Researcher: How does a nanobody grip a helical surface where exposed hydrophobic side chains lie among polar and charged ones? The target is ABC-three component system middle component 6 from Acinetobacter, possibly just one domain of it.

Target: MLILTERNPETSLYYLGSEILKILSEQDGDLYLSEIYKLISKKNIIGLNRVILSLDWLFMIGLVEESEQGKITLCT

Starting nanobody: QVKLQQSGGGLVQPGGSLRLSCAASESIKSPSAMGWYRQAPGNQRELVATISSNGKPYYADSVKGRFTISRDNAKNTVYLQMNNLEPGDTAVYYCNLILLDSSLDLLGYWGQGTQVTVSS

Co-folded model of the target and the binder:
């Protein structure tokens, strides 16, 4: 059996947070919550409440912020 | 490979103050946040306070106005000043580092925990 090295978060919050950040990075801009949910739902079976919780956490730790137009953007 | 060294904590009377410190073993250049979670016996671990690499703090409602988080980038250290302590603040406090690697994967690191006891 081959053992693959993985860089996954140990919890779903880390994983979902990483997926949100990748979406924001790939879109090269700001997104509304509805747009993030639409994009993340293409790859994941996930409820809106879980996406909101993950975004709140990303906001609390300072990795995302609200732009002037009420969109969500990366804090890099 | 990042290691977090916690210090501070101990026993204090209600109304007293304590200061917690958490030093990272190396300079963190990636976007990151450091802070504390706490866990009392029989409870889930809860967020207490965080401060981002940009210096933006966040506090749980239960500690707002009493706790202050700060960061000394030269020492790679964050501090939690805890004032007006209450018996409900009794818990093991865990330092936490969340960083975003070059692959946009979130990585988490934890300190070993520091007991804070507020005795009546």

Modeller: Every structure and binding outcome here is a prediction, with no measured affinity behind it. Numbering is sequential along each chain, with no antibody scheme. At the start, the binder's CDR3 sets I98 against target Y14, W57 and I61, L100 against L21, and L104 against K22, which also forms a salt bridge with binder D105. Binder L106 lies against Y14, G17, L21 and W57, and its backbone hydrogen-bonds to S18. CDR1 and CDR2 meet target I61 and M60.

Researcher: What happens with the CDR3 substitutions I98V, L106P and L107H?

Modeller: This variant is expected to be a weaker binder, so the start remains the current lead. The pose shifts: P106 meets target Y15 in place of leucine's partners, H107 reaches P9, and V98 trades Y14 for L63. The salt bridge to K22 also goes. Proline has no backbone NH and restricts the loop, which may contribute.

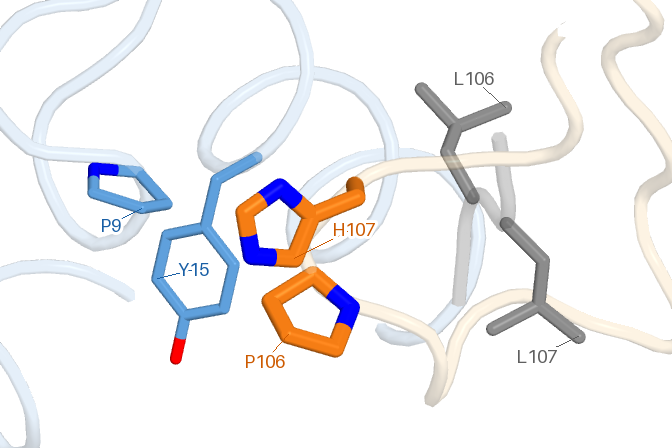
L106P and L107H near target P9 and Y15, the old binder laid onto the new pose, with old side chains gray, new ones orange and target residues blue. These views use one predicted model apiece and draw its polar contacts as dashes; the description keeps to bonds found in a majority of the models.

Researcher: And L104P, L106Y and G108A in the same loop?

Modeller: A far weaker binder is expected, and the start stays. No reliable pose emerges, so new contacts are unknown. Both leucines facing the target's Y14 to K22 stretch are replaced, and proline and alanine may also restrict the loop.

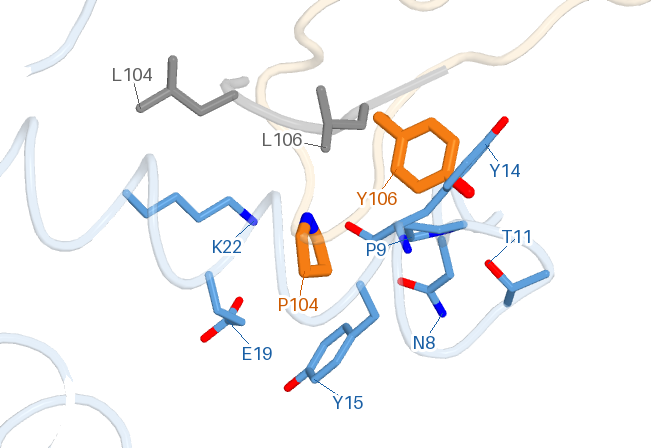
L106Y and L104P laid onto the earlier pose, near target Y14, Y15 and K22.

Researcher: What about S32P in CDR1 with L107Y in CDR3?

Modeller: The pair is expected to make a stronger binder and becomes the current lead. Serine only grazed target I61 and L63, whereas proline's nonpolar ring rests on L63. Y107, like the leucine, hardly reaches Y14. Binder N96 gains a hydrogen bond to Y14, and L104 adds L21. Better hydrophobic cover may help, though neither substitution is isolated.

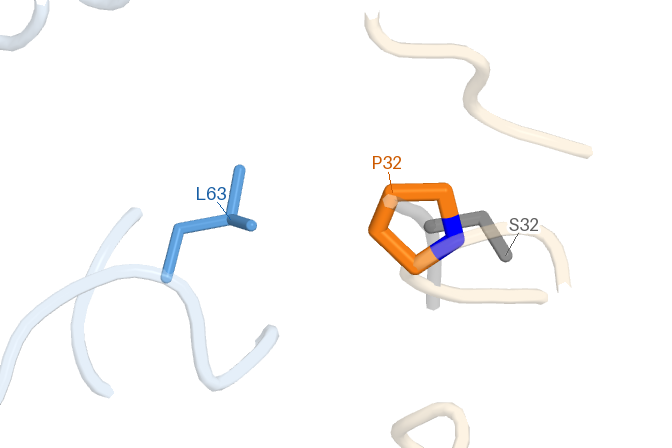
S32P beside target L63.

Researcher: How does the step with S52I, L99A and D105N fare?

Modeller: It is expected to give a stronger binder, and all three are carried forward. In CDR2, isoleucine settles against target I61, which serine merely brushed, plausibly a better match for that nonpolar surface. N105 replaces the salt bridge to K22 with a hydrogen bond, and position 99 has no lasting contact either way. Framework L47 gains target M60, while binder L100 leaves L21.

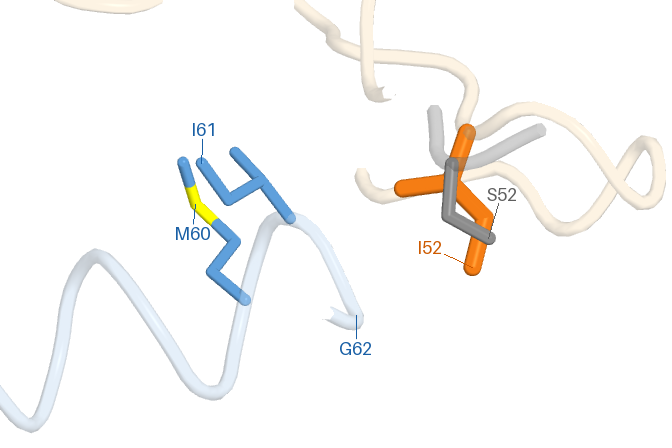
S52I beside target M60, I61 and G62.

Researcher: Suppose CDR3 takes L104G, N105T and Y107F.

Modeller: The result is expected to be a much weaker binder, so the current lead stands. Glycine has no side chain to cover target L21 and K22, and T105 does not keep the hydrogen bond to K22. F107 stays marginal at Y14, and binder L100 loses a contact with L63. The loosened hold around K22 is a likely cause.

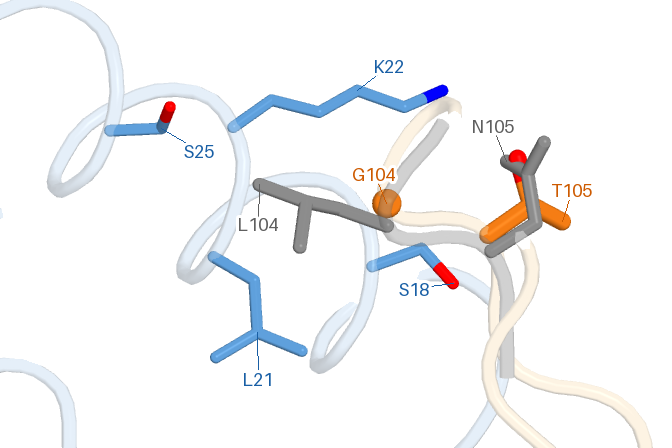
L104G and N105T near target S18, L21, K22 and S25.

Researcher: What do L104Q and L106A do?

Modeller: They are expected to produce a far weaker binder, with no dependable pose, and are dropped. Glutamine brings a polar amide to where leucine covered target L21 and K22. Alanine is probably too short to fill the space between G17, L21 and W57.

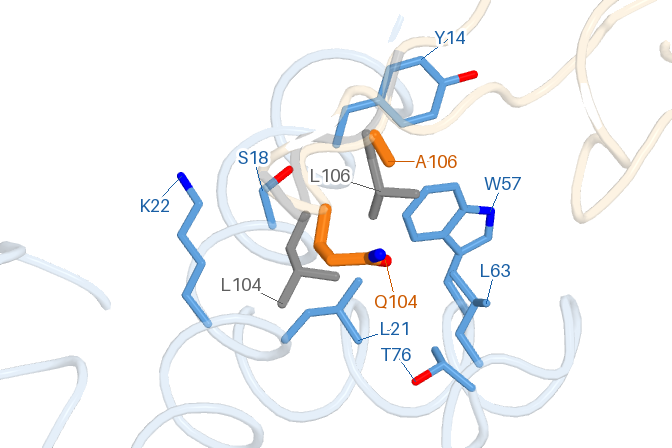
L106A and L104Q laid onto the earlier pose, near target L21, K22 and W57.

Researcher: And L104I with N105G?

Modeller: Expect a much weaker binder, leaving the current lead unchanged. Its placement is uncertain. Isoleucine is hydrophobic but branches closer to the backbone than leucine, so it may fit target L21 and K22 differently. Glycine also removes the amide that bonded to K22, and the two effects cannot be separated.

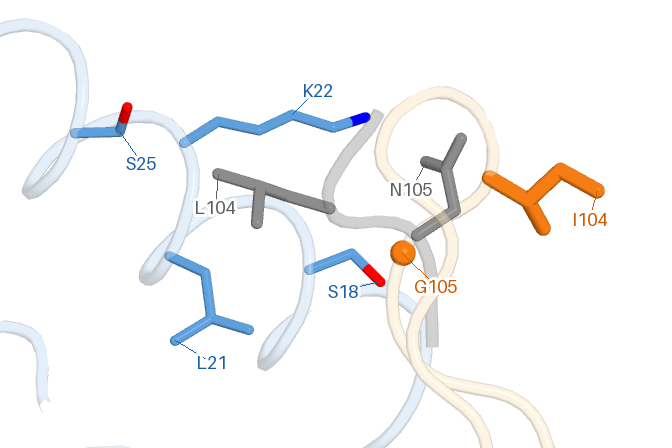
L104I and N105G laid onto the earlier pose, near target S18, L21, K22 and S25.

Researcher: What comes of S53R in CDR2, with I98V and S102G in CDR3?

Modeller: This combination is expected to be a stronger binder and takes over as the current lead. R53 just reaches target L63, C75 and T76, where serine had no stable contact. V98 keeps isoleucine's partners, Y14 and W57, and position 102 stays off the target. These contacts do not really explain the gain. They do show that valine, also present in the first step, can fit here.

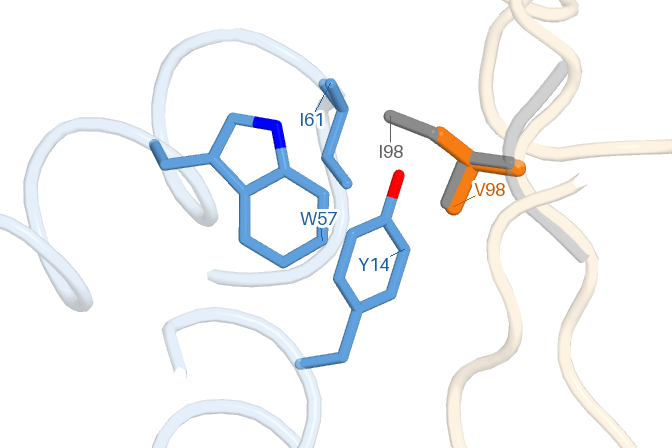
I98V beside target Y14, W57 and I61.

Researcher: How about T50L and R53Y in CDR2, plus L106S?

Modeller: A much weaker binder is expected, without a trustworthy pose, so none is kept. T50 lay against target M60, and R53 was peripheral. Small, polar serine seems a poor replacement for the leucine nestled against Y14, L21 and W57, though the CDR2 substitutions could also matter.

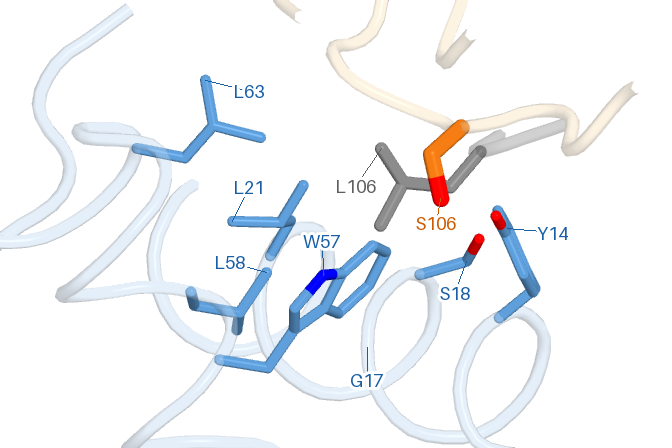
L106S laid onto the earlier pose, near target Y14, G17, L21 and W57.

Researcher: What follows from I52V, N96R and Y107R?

Modeller: The variant is expected to be a weaker binder, and the current lead holds. V52 still meets target I61, R96 still hydrogen-bonds to Y14, and R107 only skims Y14, as tyrosine did. Binder P32 gains I61, but L47 and T50 lose M60. Uncovering that methionine may be the cost.

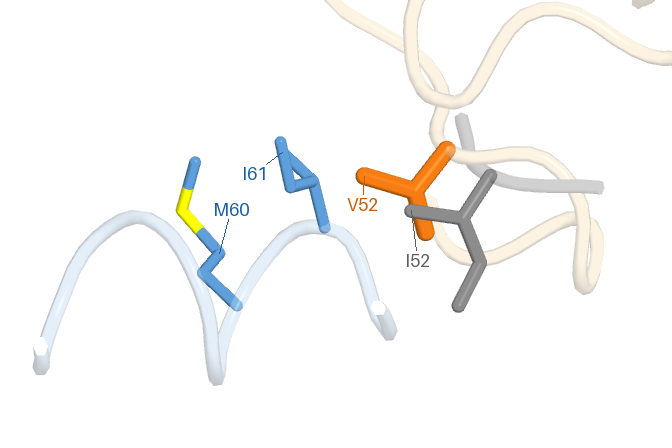
I52V beside target M60 and I61.

Researcher: And Y58H in CDR2, with L104G and Y107R?

Modeller: Together they are expected to make a far weaker binder and are discarded. Smaller, more polar histidine loses tyrosine's contact with target M60, G104 gives up the cover on L21 and K22, and R107 remains marginal. Binder T50 also leaves M60, L100 leaves L63, and N96 loses its bond to Y14. New contacts from I52 to G62 and V98 to I61 apparently cannot compensate.

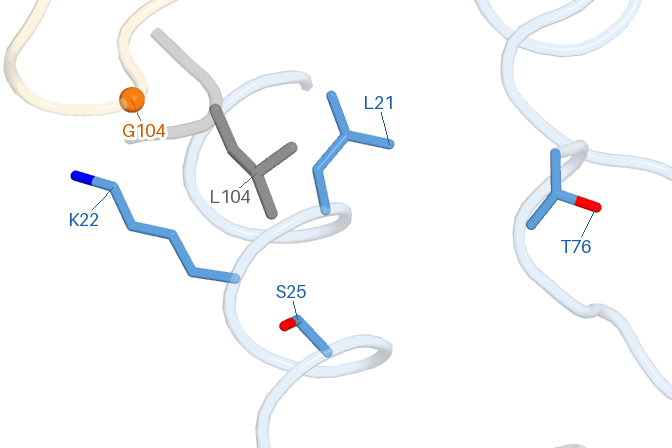
L104G near target L21, K22, S25 and T76.

Researcher: What is the effect of P32S and Y58F?

Modeller: This step is expected to yield a much weaker binder, so the current lead stays. F58 still rests on target M60, but serine loses proline's contact with L63. Binder L100 moves from L63 to L21, and L104 lets go of L21. That suggests proline matters, although the missing tyrosine hydroxyl may count too.

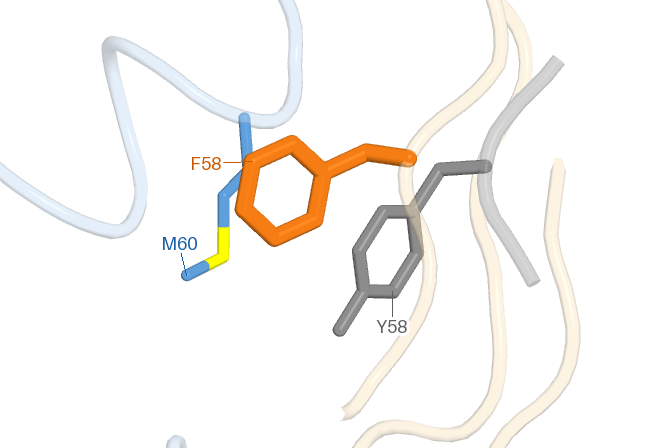
Y58F beside target M60.

Researcher: Consider S103T, L104G and N105I in CDR3.

Modeller: A far weaker binder is expected, and they are not carried forward. T103 loses serine's faint touch on target K22, G104 only grazes S18 and L21, and I105 has no polar side chain to bond with K22. The loop's hold on that lysine disappears, which probably explains the drop.

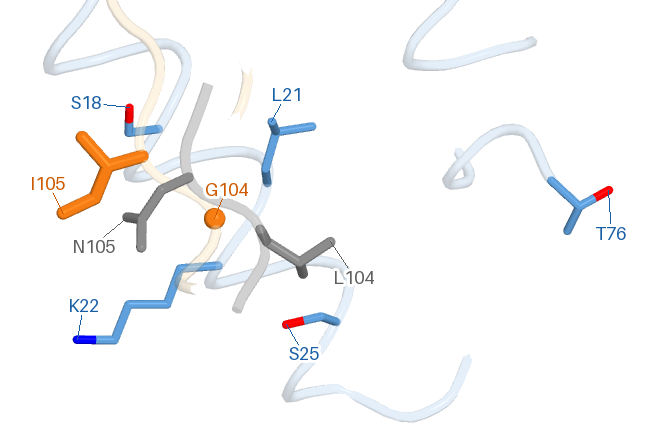
L104G and N105I near target S18, L21, K22 and S25.

Researcher: What about P32D, R53S and L104Y, one in each CDR?

Modeller: That design is expected to be a much weaker binder, and the current lead remains. Y104 keeps target L21 and K22 and adds S25 and L74, while binder Y37 and T50 gain hydrogen bonds to W57 and the M60 backbone. However, D32 and S53 make no lasting contact, L100 moves from L63 to L21, and T50 stops packing against M60. Charged aspartate seems ill suited to L63, so tyrosine may not be at fault.

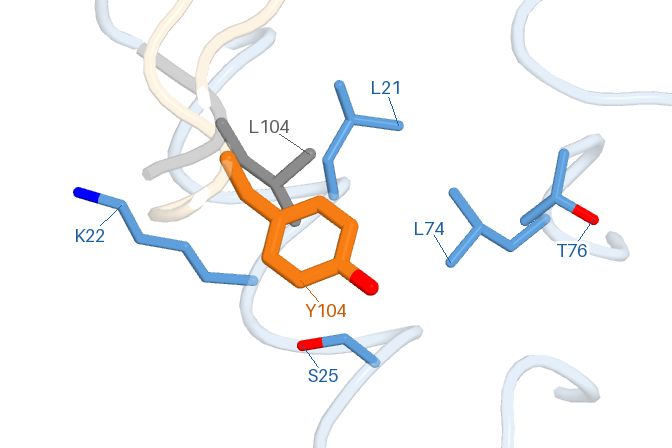
L104Y near target L21, K22, S25 and L74.

Researcher: And P32D paired with L106P?

Modeller: The pair is expected to be a far weaker binder, with no clear pose, and is set aside. It removes both the proline on target L63 and the leucine against W57. Proline at 106 might also disturb the backbone hydrogen bond to S18.

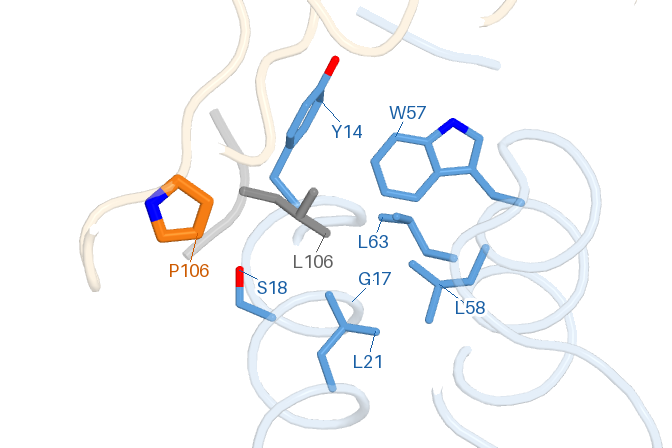
L106P laid onto the earlier pose, near target Y14, S18, L21 and W57.

Researcher: How do S103F, L106Y and G108Y fare in CDR3?

Modeller: They are expected to give a much weaker binder, so the current lead is retained. No convincing pose forms. Positions 103 and 108 had only fringe contacts, with target K22 and Y14. Tyrosine may be too bulky for leucine's place beside G17, and the other new rings could crowd the loop.

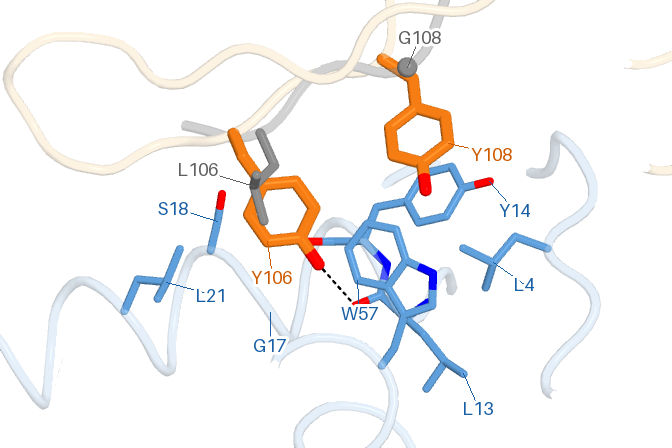
L106Y and G108Y near target Y14, G17, L21 and W57.

Researcher: Which design is best overall?

Modeller: The one carrying S32P, S52I, S53R, I98V, L99A, S102G, D105N and L107Y. It is expected to be a far stronger binder than the start, and its interface is confidently predicted.

Final nanobody: QVKLQQSGGGLVQPGGSLRLSCAASESIKSPPAMGWYRQAPGNQRELVATIIRNGKPYYADSVKGRFTISRDNAKNTVYLQMNNLEPGDTAVYYCNLVALDGSLNLYGYWGQGTQVTVSS

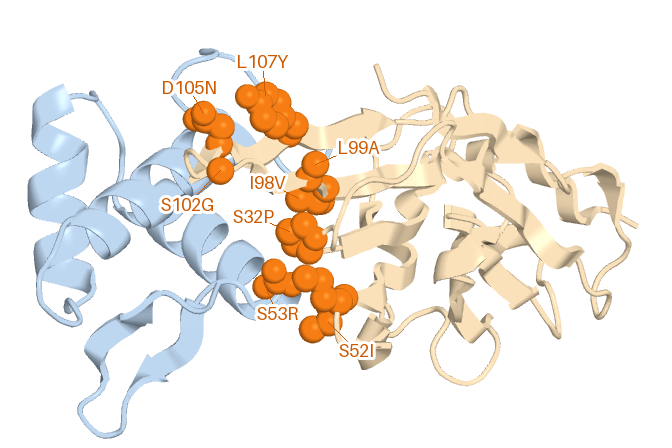
The final complex, with the target pale blue, the binder pale orange and side chains that differ from the start as orange spheres.

Researcher: What does this target want from a binder?

Modeller: The predictions favor broad hydrophobic cover with polar bonds alongside. In CDR3, they favor leucine at 106 against target Y14, G17, L21 and W57, its backbone bonded to S18, and leucine at 104 over L21 and K22. A branched aliphatic residue at 98 suits Y14 and W57. Asparagines at 96 and 105 hydrogen-bond to Y14 and K22, so a salt bridge appears optional.

Elsewhere, binder P32 and L100 cover target L63, A33 and I52 cover I61, and L47, T50 and Y58 cover M60. Framework W110 rests on M1 and L2.

The predictions argue against serine or aspartate at 32, glycine at 104, giving up the bond to K22, and shrinking, enlarging or stiffening position 106. Every variant replacing L104 or L106 is expected to be a weaker binder, but each carries other substitutions too, so these preferences remain inferences.